Engineer: The target is a manganese transport transcriptional regulator from Euryarchaeota.

Target sequence: MDQNIYKLGQPKLFTDKMPKQDVEEYLEAILDIVNEKGLAKTTDIAQALGVSPSSVTEVIQRLNKNDLIFYEPYKGATLTEKGLKIANKIKRKHRLLEIFLGDYLKINSANIHKEACRMEHCISDEVTDALCKMMGGPSKCPCGKNIPKCDSDADCDICLRR

Starting minibinder: QDLAEAIKYLLEALLIIRQGPLEPADEAYEIVYNNTEDLSEELRENFFEVLDQAAEAQGLAEVAERHRRRRRRRRR

Modelled complex:
């Protein structure tokens, strides 16, 4: 009998057998598409994430089951309040990371977006808030996009002033 | 992949500094020293400048200055 080696660290599952990172990437993409077009079609999501439409359909059905999106077959998806909160947290992490990588670490501008994408799913809200405070509470990323506020941190003087 | 991992260690170090006891602040600097050896000297210095700013904001200027002197010695 082989040793049971499958106990190495598994990704934390956010939904039914879905890694947290996959959920966050889909919700972020859906938010972007909805902001641009009003509704996120499966083909738009597939193009944005570089995956097959069948893979998107599988994920979308699970996101709908978990109350993260409103999904109507043959029409598309929008975000629930719960899904929108998750998507905005990730956008905030992404945009704060871009400022940090570009202005503080002076990473080559060609790599800033890629590195922020790789890191945004790994940093905690606590680290994110500390980073924001250290940087003086920026309201816009280097690309000119708004940085979402902390939703409910009444102790964050910077977010209260925005 | 080495860059992304190095940045994660820097963020861990920043959290240690922000949480505030004086003695762990040296540990934050050691984490960065030990996990950035593959980075260019210029990029590595940017990492330490971030730590110095964070330490000074937490009232730990002595720690920042001590490690700043340590880095100046090593540049030879």
């Amino acid at each position: 009998m082989d040793q049971n080696i499958y106990k190495l660290g598994q990704p934390k599952l956010f939904t039914d057998k879905m890694p947290k990172q996959d959920v966050e990437e889909y919700l972020e993409a859906i938010l972007d598409i909805v902001n641009e077009k009003g509704l996120a079609k499966t083909t738009d999501i597939a193009q944005a994430l570089g995956v097959s439409p069948s893979s998107v359909t599988e994920v979308i059905q699970r996101l709908n089951k978990n109350d993260l999106i409103f999904y109507e077959p043959y029409k598309g998806a929008t975000l629930t309040e719960k899904g929108l909160k998750i998507a905005n947290k990730i956008k905030r992490k992404h945009r704060l990371l871009e400022i940090f990588l570009g202005d503080y670490l002076k990473i080559n501008s060609a790599n800033i977006h890629k590195e922020a994408c790789r890191m945004e799913h790994c940093i905690s809200d606590e680290v994110t808030d500390a980073l924001c405070k250290m940087m003086g509470g920026p309201s816009k990323c280097p690309c000119g996009k708004n940085i979402p506020k902390c939703d409910s941190d009444a102790d964050c003087d910077i977010c209260l002033r925005r | 992949q080495d860059l992304a991992e190095a940045i994660k260690y820097l963020l861990e170090a920043l959290l240690i500094i922000r949480q505030g006891p004086l003695e762990p602040a040296d540990e934050a600097y050691e984490i960065v020293y030990n996990n950035t050896e593959d980075l260019s000297e210029e990029l590595r210095e940017n990492f330490f400048e971030v730590l110095d700013q964070a330490a000074e904001a937490q009232g730990l200027a002595e720690v920042a200055e001590r490690h700043r002197r340590r880095r100046r010695r090593r540049r030879r």

Analyst: All structures and binding effects here are computed predictions, and experiments might show something different.

Engineer: The first round changes binder leucine 3 to serine and phenylalanine 47 to tyrosine. Is this a weaker or stronger partner for the target?

Analyst: Weaker, by prediction, so the start remains our reference. Neither design can be placed reliably on the target, leaving the cause unexplained.

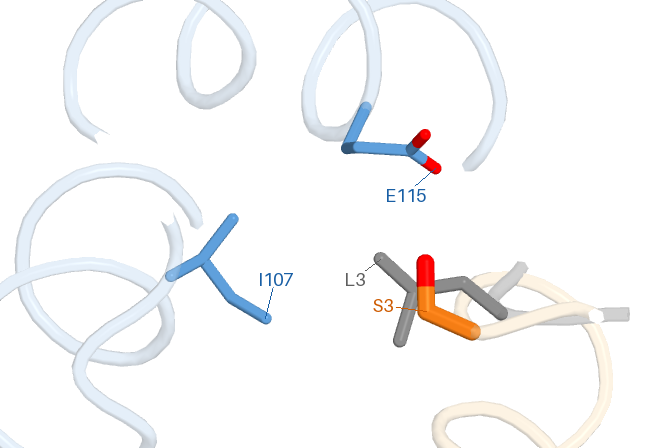
Leucine 3 to serine near target Ile107 and Glu115, with the old side chain gray, the new one orange and target residues blue. Each close-up shows one of several predicted models, with close polar atoms joined by dashes; the text goes by what most predictions agree on, which may be fewer bonds.

Engineer: Is leucine 11 to glutamate, in helix 1, going to bind worse?

Analyst: Yes, it is predicted to. The placement stays uncertain, so there are no contacts to explain why.

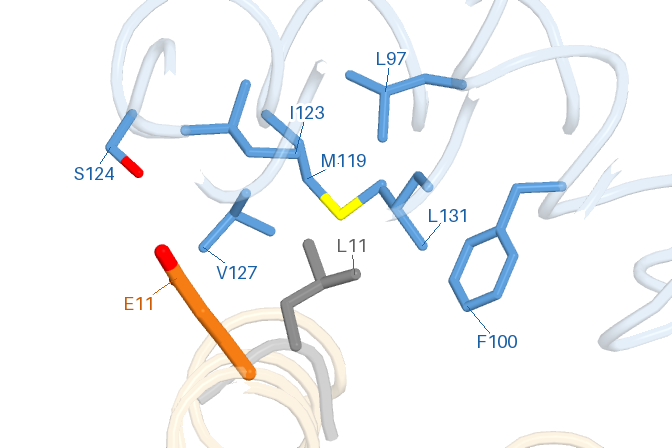
Leucine 11 to glutamate, with target Leu97, Phe100 and Val127.

Engineer: For lysine 8 to serine, also in helix 1, which way does binding move?

Analyst: Upward in the predictions, making this the reference. The binder now has a credible placement, though its Ser8 keeps no consistent contact. Removing a long, positive side chain may be what helps.

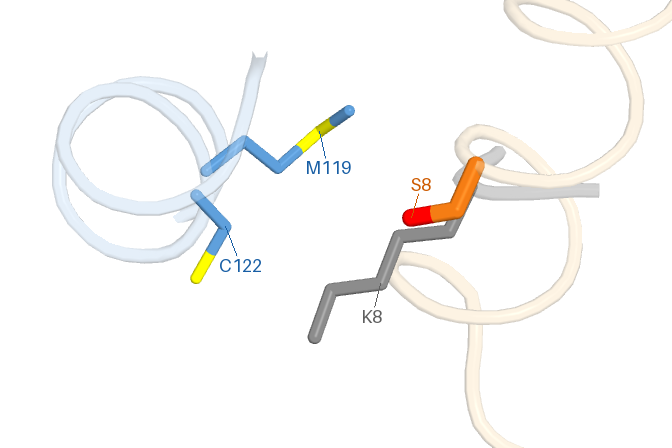
Lysine 8 to serine, with target Met119 and Cys122.

Engineer: Does phenylalanine 47 to tryptophan, in helix 3, make a weaker or stronger partner?

Analyst: Far weaker, as modelled. Phe47 rests against target Leu105, whereas the variant has no dependable placement. The larger ring may not fit.

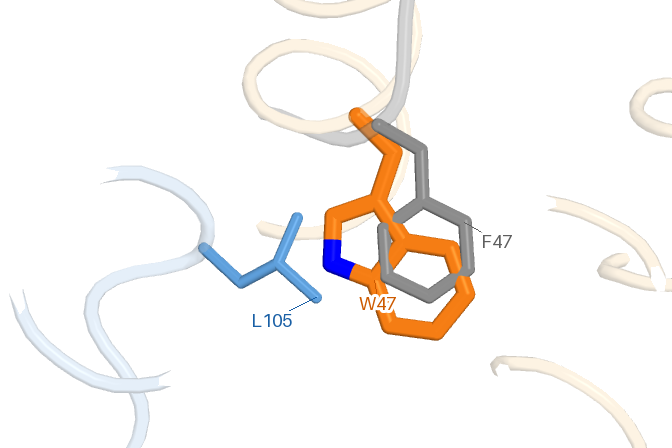
Phenylalanine 47 to tryptophan beside target Leu105, overlaid on the earlier design's pose.

Engineer: Will serine 8 to arginine bind worse?

Analyst: Yes, predicted binding falls. Arg8 only grazes target Met119, and binder Leu43 loses target Ile107. With lysine also inferior to serine, this position seems to disfavor long, positive side chains.

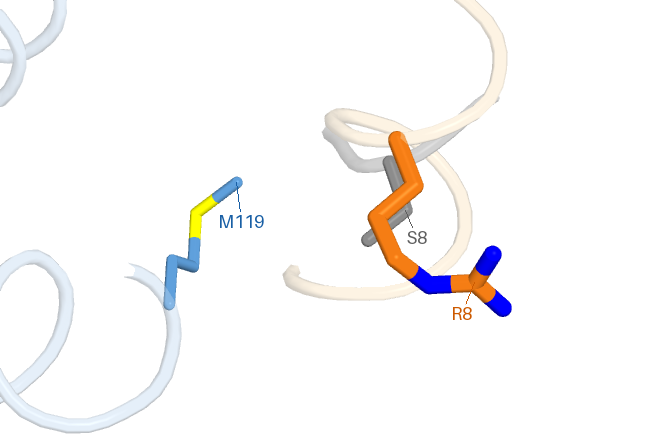
Serine 8 to arginine, with target Met119.

Engineer: Which direction does binding take with isoleucine 7 to valine, in helix 1?

Analyst: Upward, as computed, and the edit is kept. Ile7 touches target Leu101, Leu105 and Met119, while Val7 retains only Met119. Binder Asn46 gains target Lys106, so the smaller residue may let the helices settle differently.

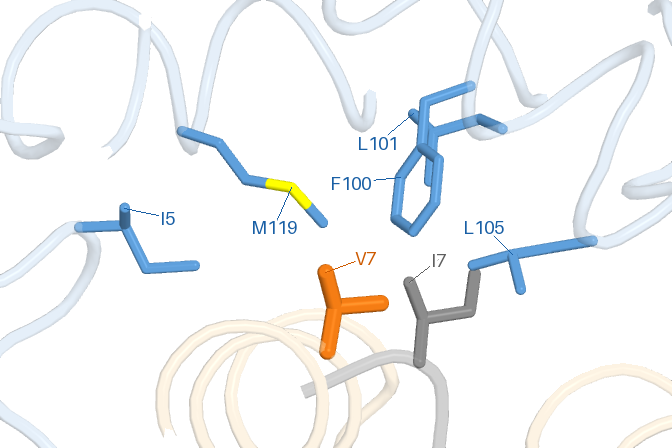
Isoleucine 7 to valine, with target Leu101, Leu105 and Met119.

Engineer: Is the leucine 11 to lysine variant weaker or stronger?

Analyst: Much weaker, the predictions say. Leu11 lies against target Phe100 and Val127, and with lysine the placement becomes uncertain. Taken with the glutamate result, this suggests that the greasy patch tolerates neither charge.

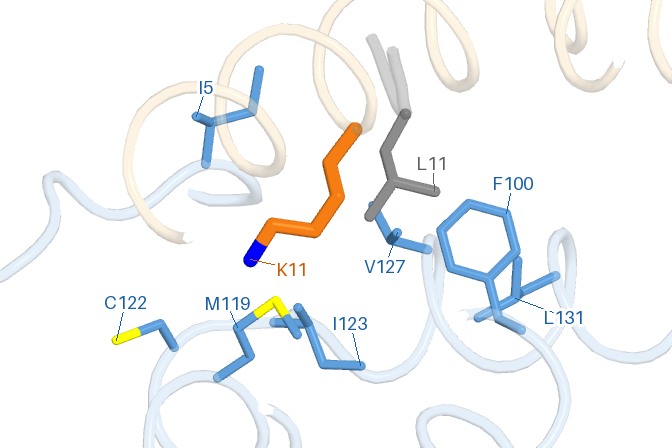
Leucine 11 to lysine, with target Phe100, Ile123 and Val127.

Engineer: Is leucine 10 to threonine, next door, going to bind worse?

Analyst: Yes, as modelled. Leu10 meets target Phe100 and Leu105, which the short, polar threonine apparently cannot reach. Binder Val7 picks up both, plus target Leu101, but binder Leu43 loses Leu105.

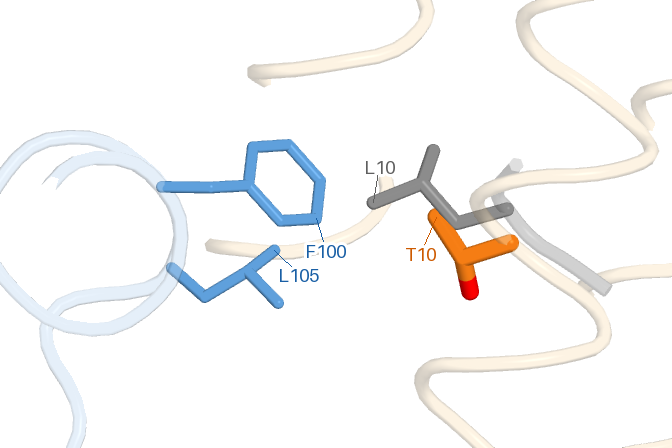
Leucine 10 to threonine, with target Phe100 and Leu105.

Engineer: This round pairs leucine 11 to phenylalanine with leucine 14 to methionine. Which way does binding go?

Analyst: Upward: predicted binding improves, and both edits enter the reference. Phe11 keeps target Phe100 and Val127 and adds Leu97, Ile123 and Leu131. Binder position 14 trades target Phe100 for Leu131. Elsewhere, binder Leu3 gains target Met119, and binder Asn46 loses target Lys106. The ring plausibly fills the hydrophobic pocket better, but neither edit can be credited alone.

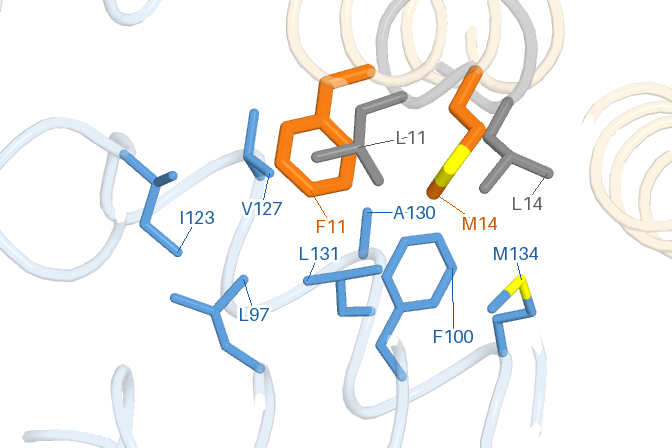
Leucine 11 to phenylalanine and leucine 14 to methionine, with target Leu97, Phe100, Ile123, Val127 and Leu131.

Engineer: Does glutamate 5 to lysine, early in helix 1, weaken or strengthen binding?

Analyst: Apparently neither, by prediction, so the reference stands. Glu5 leans on target Tyr6 and lysine holds no lasting contact, suggesting that this interaction contributes little.

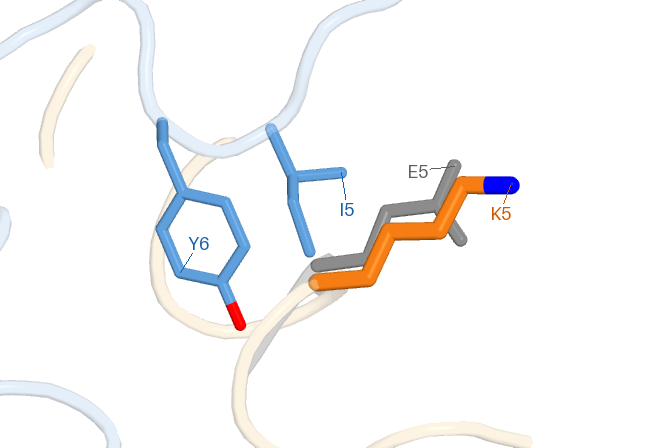
Glutamate 5 to lysine, with target Ile5 and Tyr6.

Engineer: Will arginine 18 to glutamine plus glutamine 53 to arginine bind worse?

Analyst: No, about equally in the model, and neither is kept. In helix 1, Gln18 still touches target Ala130, adds a hydrogen bond to its backbone and removes a positive charge near target Lys133. Binder Met14 also reaches Ala130. In helix 3, Arg53 preserves the packing and backbone hydrogen bond with target Met134 and adds Tyr104. These apparent gains bring no net benefit, for reasons the contacts don't reveal.

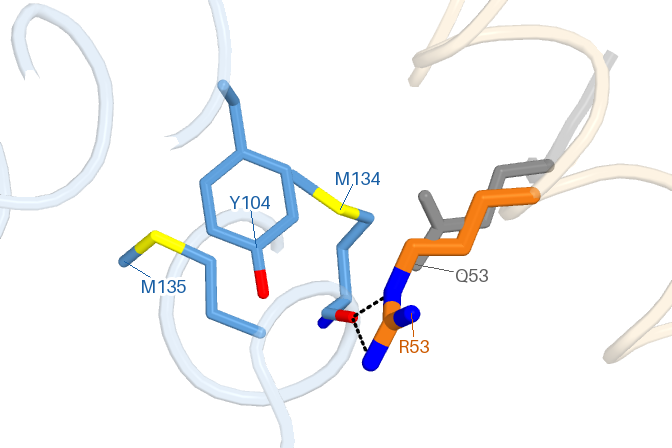
Glutamine 53 to arginine, with target Tyr104 and Met134.

Engineer: For alanine 4 to methionine, in helix 1, what is the direction of any change?

Analyst: No change is predicted, so alanine stays. Both residues touch target Met119, but methionine exchanges target Tyr6 for Arg118 and Cys122, perhaps an even trade.

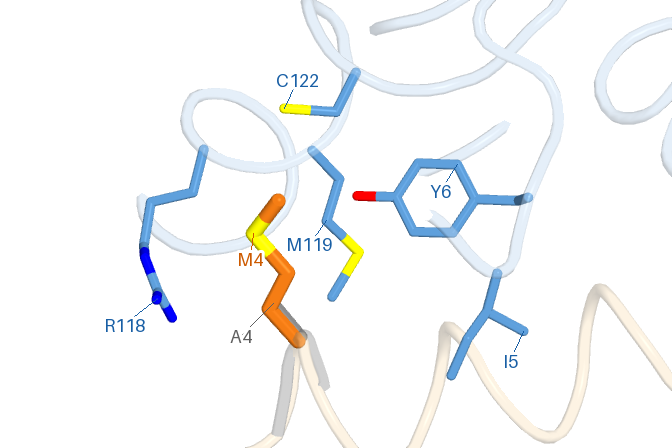
Alanine 4 to methionine, with target Tyr6, Arg118, Met119 and Cys122.

Engineer: Is leucine 15 to alanine, further along that helix, weaker or stronger?

Analyst: Weaker, as computed. Leu15 covers target Glu126 and Val127. Alanine makes no stable contact, probably because its methyl group is too short.

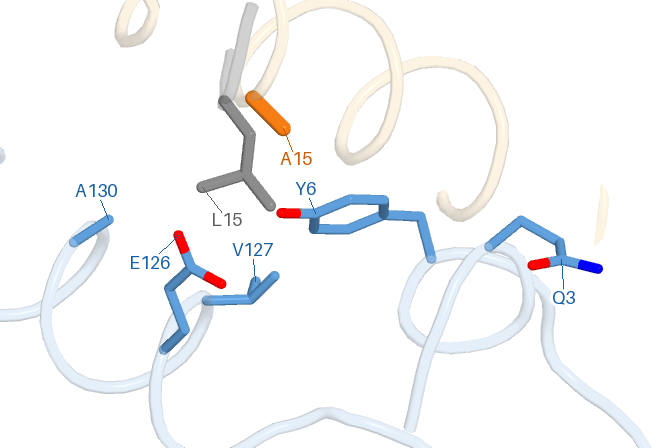
Leucine 15 to alanine, with target Glu126 and Val127.

Engineer: Is asparagine 46 to leucine, in helix 3, going to bind worse?

Analyst: Yes, that is the prediction. Asn46 touches target Leu105 and hydrogen bonds to its backbone. Leucine contacts target Leu105 and Lys106 but cannot form that bond, and the extra packing seems not to compensate.

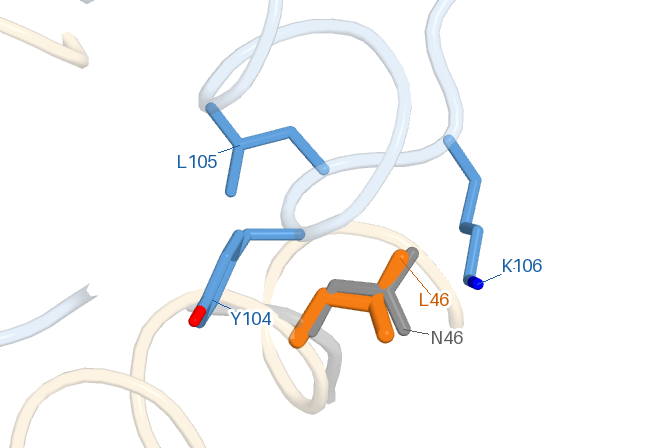
Asparagine 46 to leucine, with target Leu105 and Lys106.

Engineer: And which way does asparagine 46 to glutamate move binding?

Analyst: Sharply downward in the model. Glutamate also touches target Leu105 and Lys106 without the hydrogen bond, and binder Met14 loses target Leu131. Asparagine's amide may be donating to a backbone carbonyl, which a carboxylate would repel.

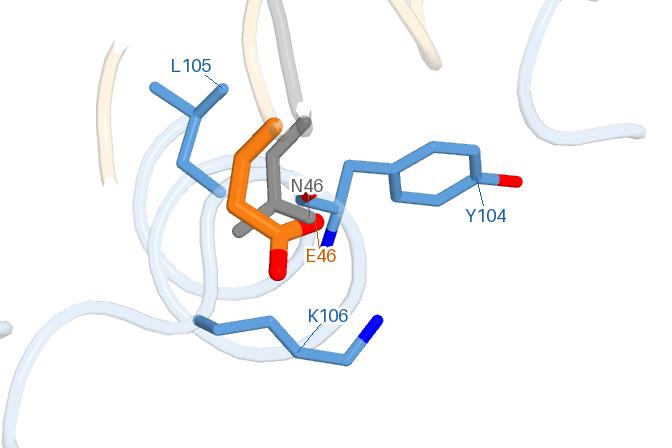
Asparagine 46 to glutamate, with target Leu105 and Lys106.

Engineer: Do phenylalanine 11 to tyrosine and valine 50 to isoleucine together make a weaker or stronger partner?

Analyst: Far weaker, by prediction, and the binder shifts. Of Phe11's target contacts, Tyr11 keeps only Val127, now touching Ala130 and hydrogen bonding to Glu126. In helix 3, Ile50 keeps target Phe100 but loses Tyr104 and Met134. Binder Asp2 loses its salt bridge to target Arg118, and binder Leu3 and Leu10 leave target Ile107 and Phe100 respectively, though binder Val7 gains Phe100. The pocket may reject the hydroxyl, but either edit could be responsible.

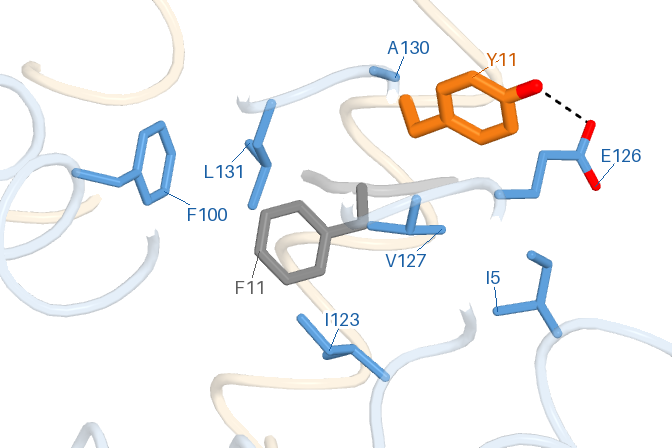
Phenylalanine 11 to tyrosine, with target Phe100, Glu126, Val127 and Ala130.

Engineer: Will leucine 15 to methionine with arginine 18 to tryptophan bind worse?

Analyst: No, about equally as modelled, so the reference holds. Met15 covers target Glu126 and Val127 as leucine does. Trp18 retains target Ala130, adds Met134 and removes the charge near Lys133. Binder Asn46 gains target Lys106 while binder Met14 loses target Leu131, so the effects may cancel.

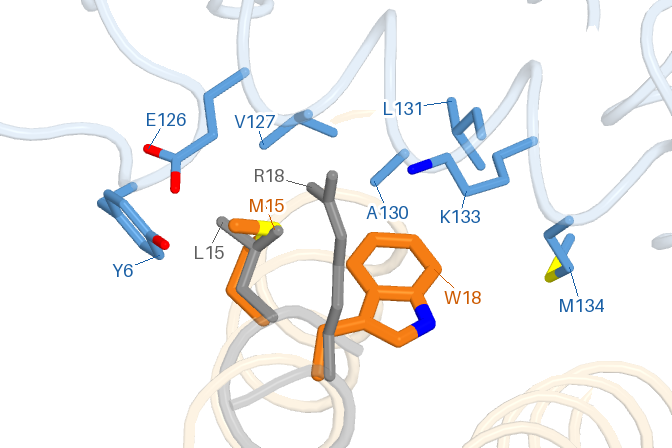
Leucine 15 to methionine and arginine 18 to tryptophan, with target Glu126, Val127, Ala130 and Met134.

Engineer: For leucine 15 to tyrosine, which way does binding change?

Analyst: Downward: predicted binding deteriorates. Tyrosine leaves target Glu126 and Val127 for Tyr6. Binder Met14 loses target Leu131, and binder Asp2 sits near the like charge of target Glu115. Given alanine and methionine too, a medium, nonaromatic side chain seems to fit best.

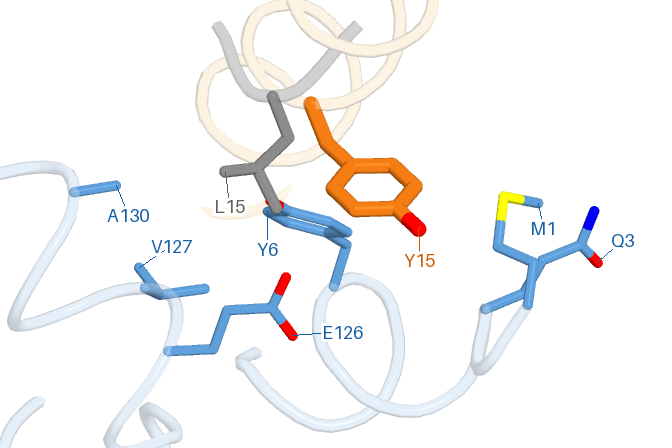
Leucine 15 to tyrosine, with target Tyr6, Glu126 and Val127.

Engineer: Is phenylalanine 11 to valine with asparagine 46 to aspartate weaker or stronger?

Analyst: Much weaker in the predictions, with no trustworthy placement. Valine may underfill the pocket around target Phe100, and aspartate cannot donate a hydrogen bond to target Leu105, but this round cannot separate the two.

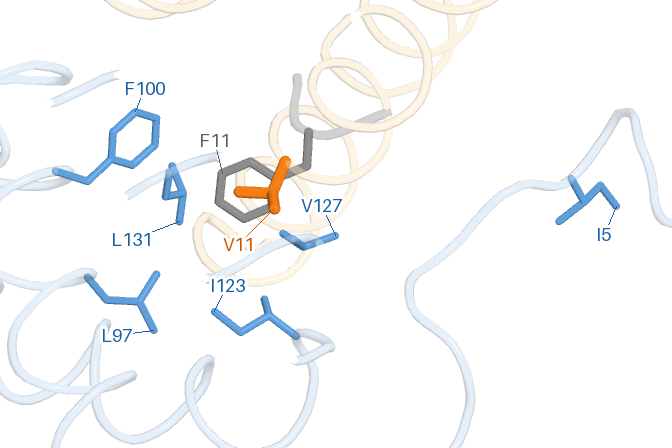
Phenylalanine 11 to valine, with target Leu97, Phe100, Ile123, Val127 and Leu131.

Engineer: Which design comes out best overall?

Analyst: The one carrying isoleucine 7 to valine, lysine 8 to serine, leucine 11 to phenylalanine and leucine 14 to methionine. It is predicted to bind far better than the start, with a confidently modelled interface.

Final sequence: QDLAEAVSYLFEAMLIIRQGPLEPADEAYEIVYNNTEDLSEELRENFFEVLDQAAEAQGLAEVAERHRRRRRRRRR

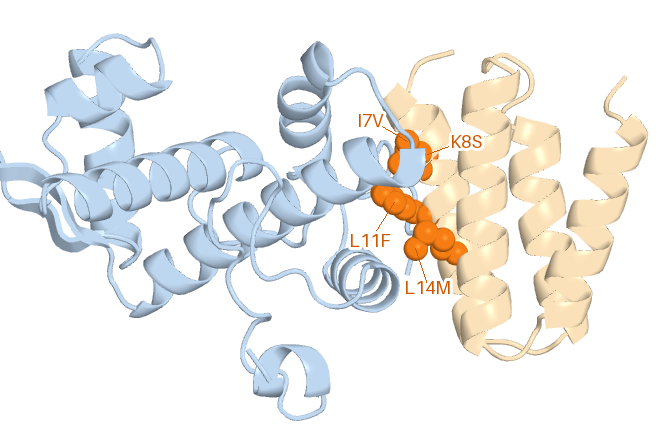
The final complex, with the target pale blue, the binder pale orange and side chains that differ from the start as orange spheres.

Engineer: What does this target want from a binder?

Analyst: The predictions favor a largely hydrophobic face built from helices 1 and 3. On helix 1, Phe11 sits among target Leu97, Phe100, Ile123, Val127 and Leu131, flanked by medium nonpolar side chains at binder positions 10, 14 and 15. Smaller residues are preferred nearby, with valine at 7 and serine at 8. Binder Leu3, Ala4 and Val7 gather around target Met119, while binder Asp2 pairs with target Arg118.

On helix 3, they favor asparagine at 46, hydrogen bonded to the backbone of target Leu105, which binder Leu43 and Phe47 also touch. Binder Val50 meets target Phe100, Tyr104 and Met134. Binder positions 4, 5, 18 and 53 appear more tolerant.

In the binder, the predictions argue against charge at 11, long positive residues at 8, threonine at 10, alanine or tyrosine at 15, tryptophan at 47 and giving up the amide at 46. Tyrosine and valine at 11 are also suspect, though each appears only alongside another edit.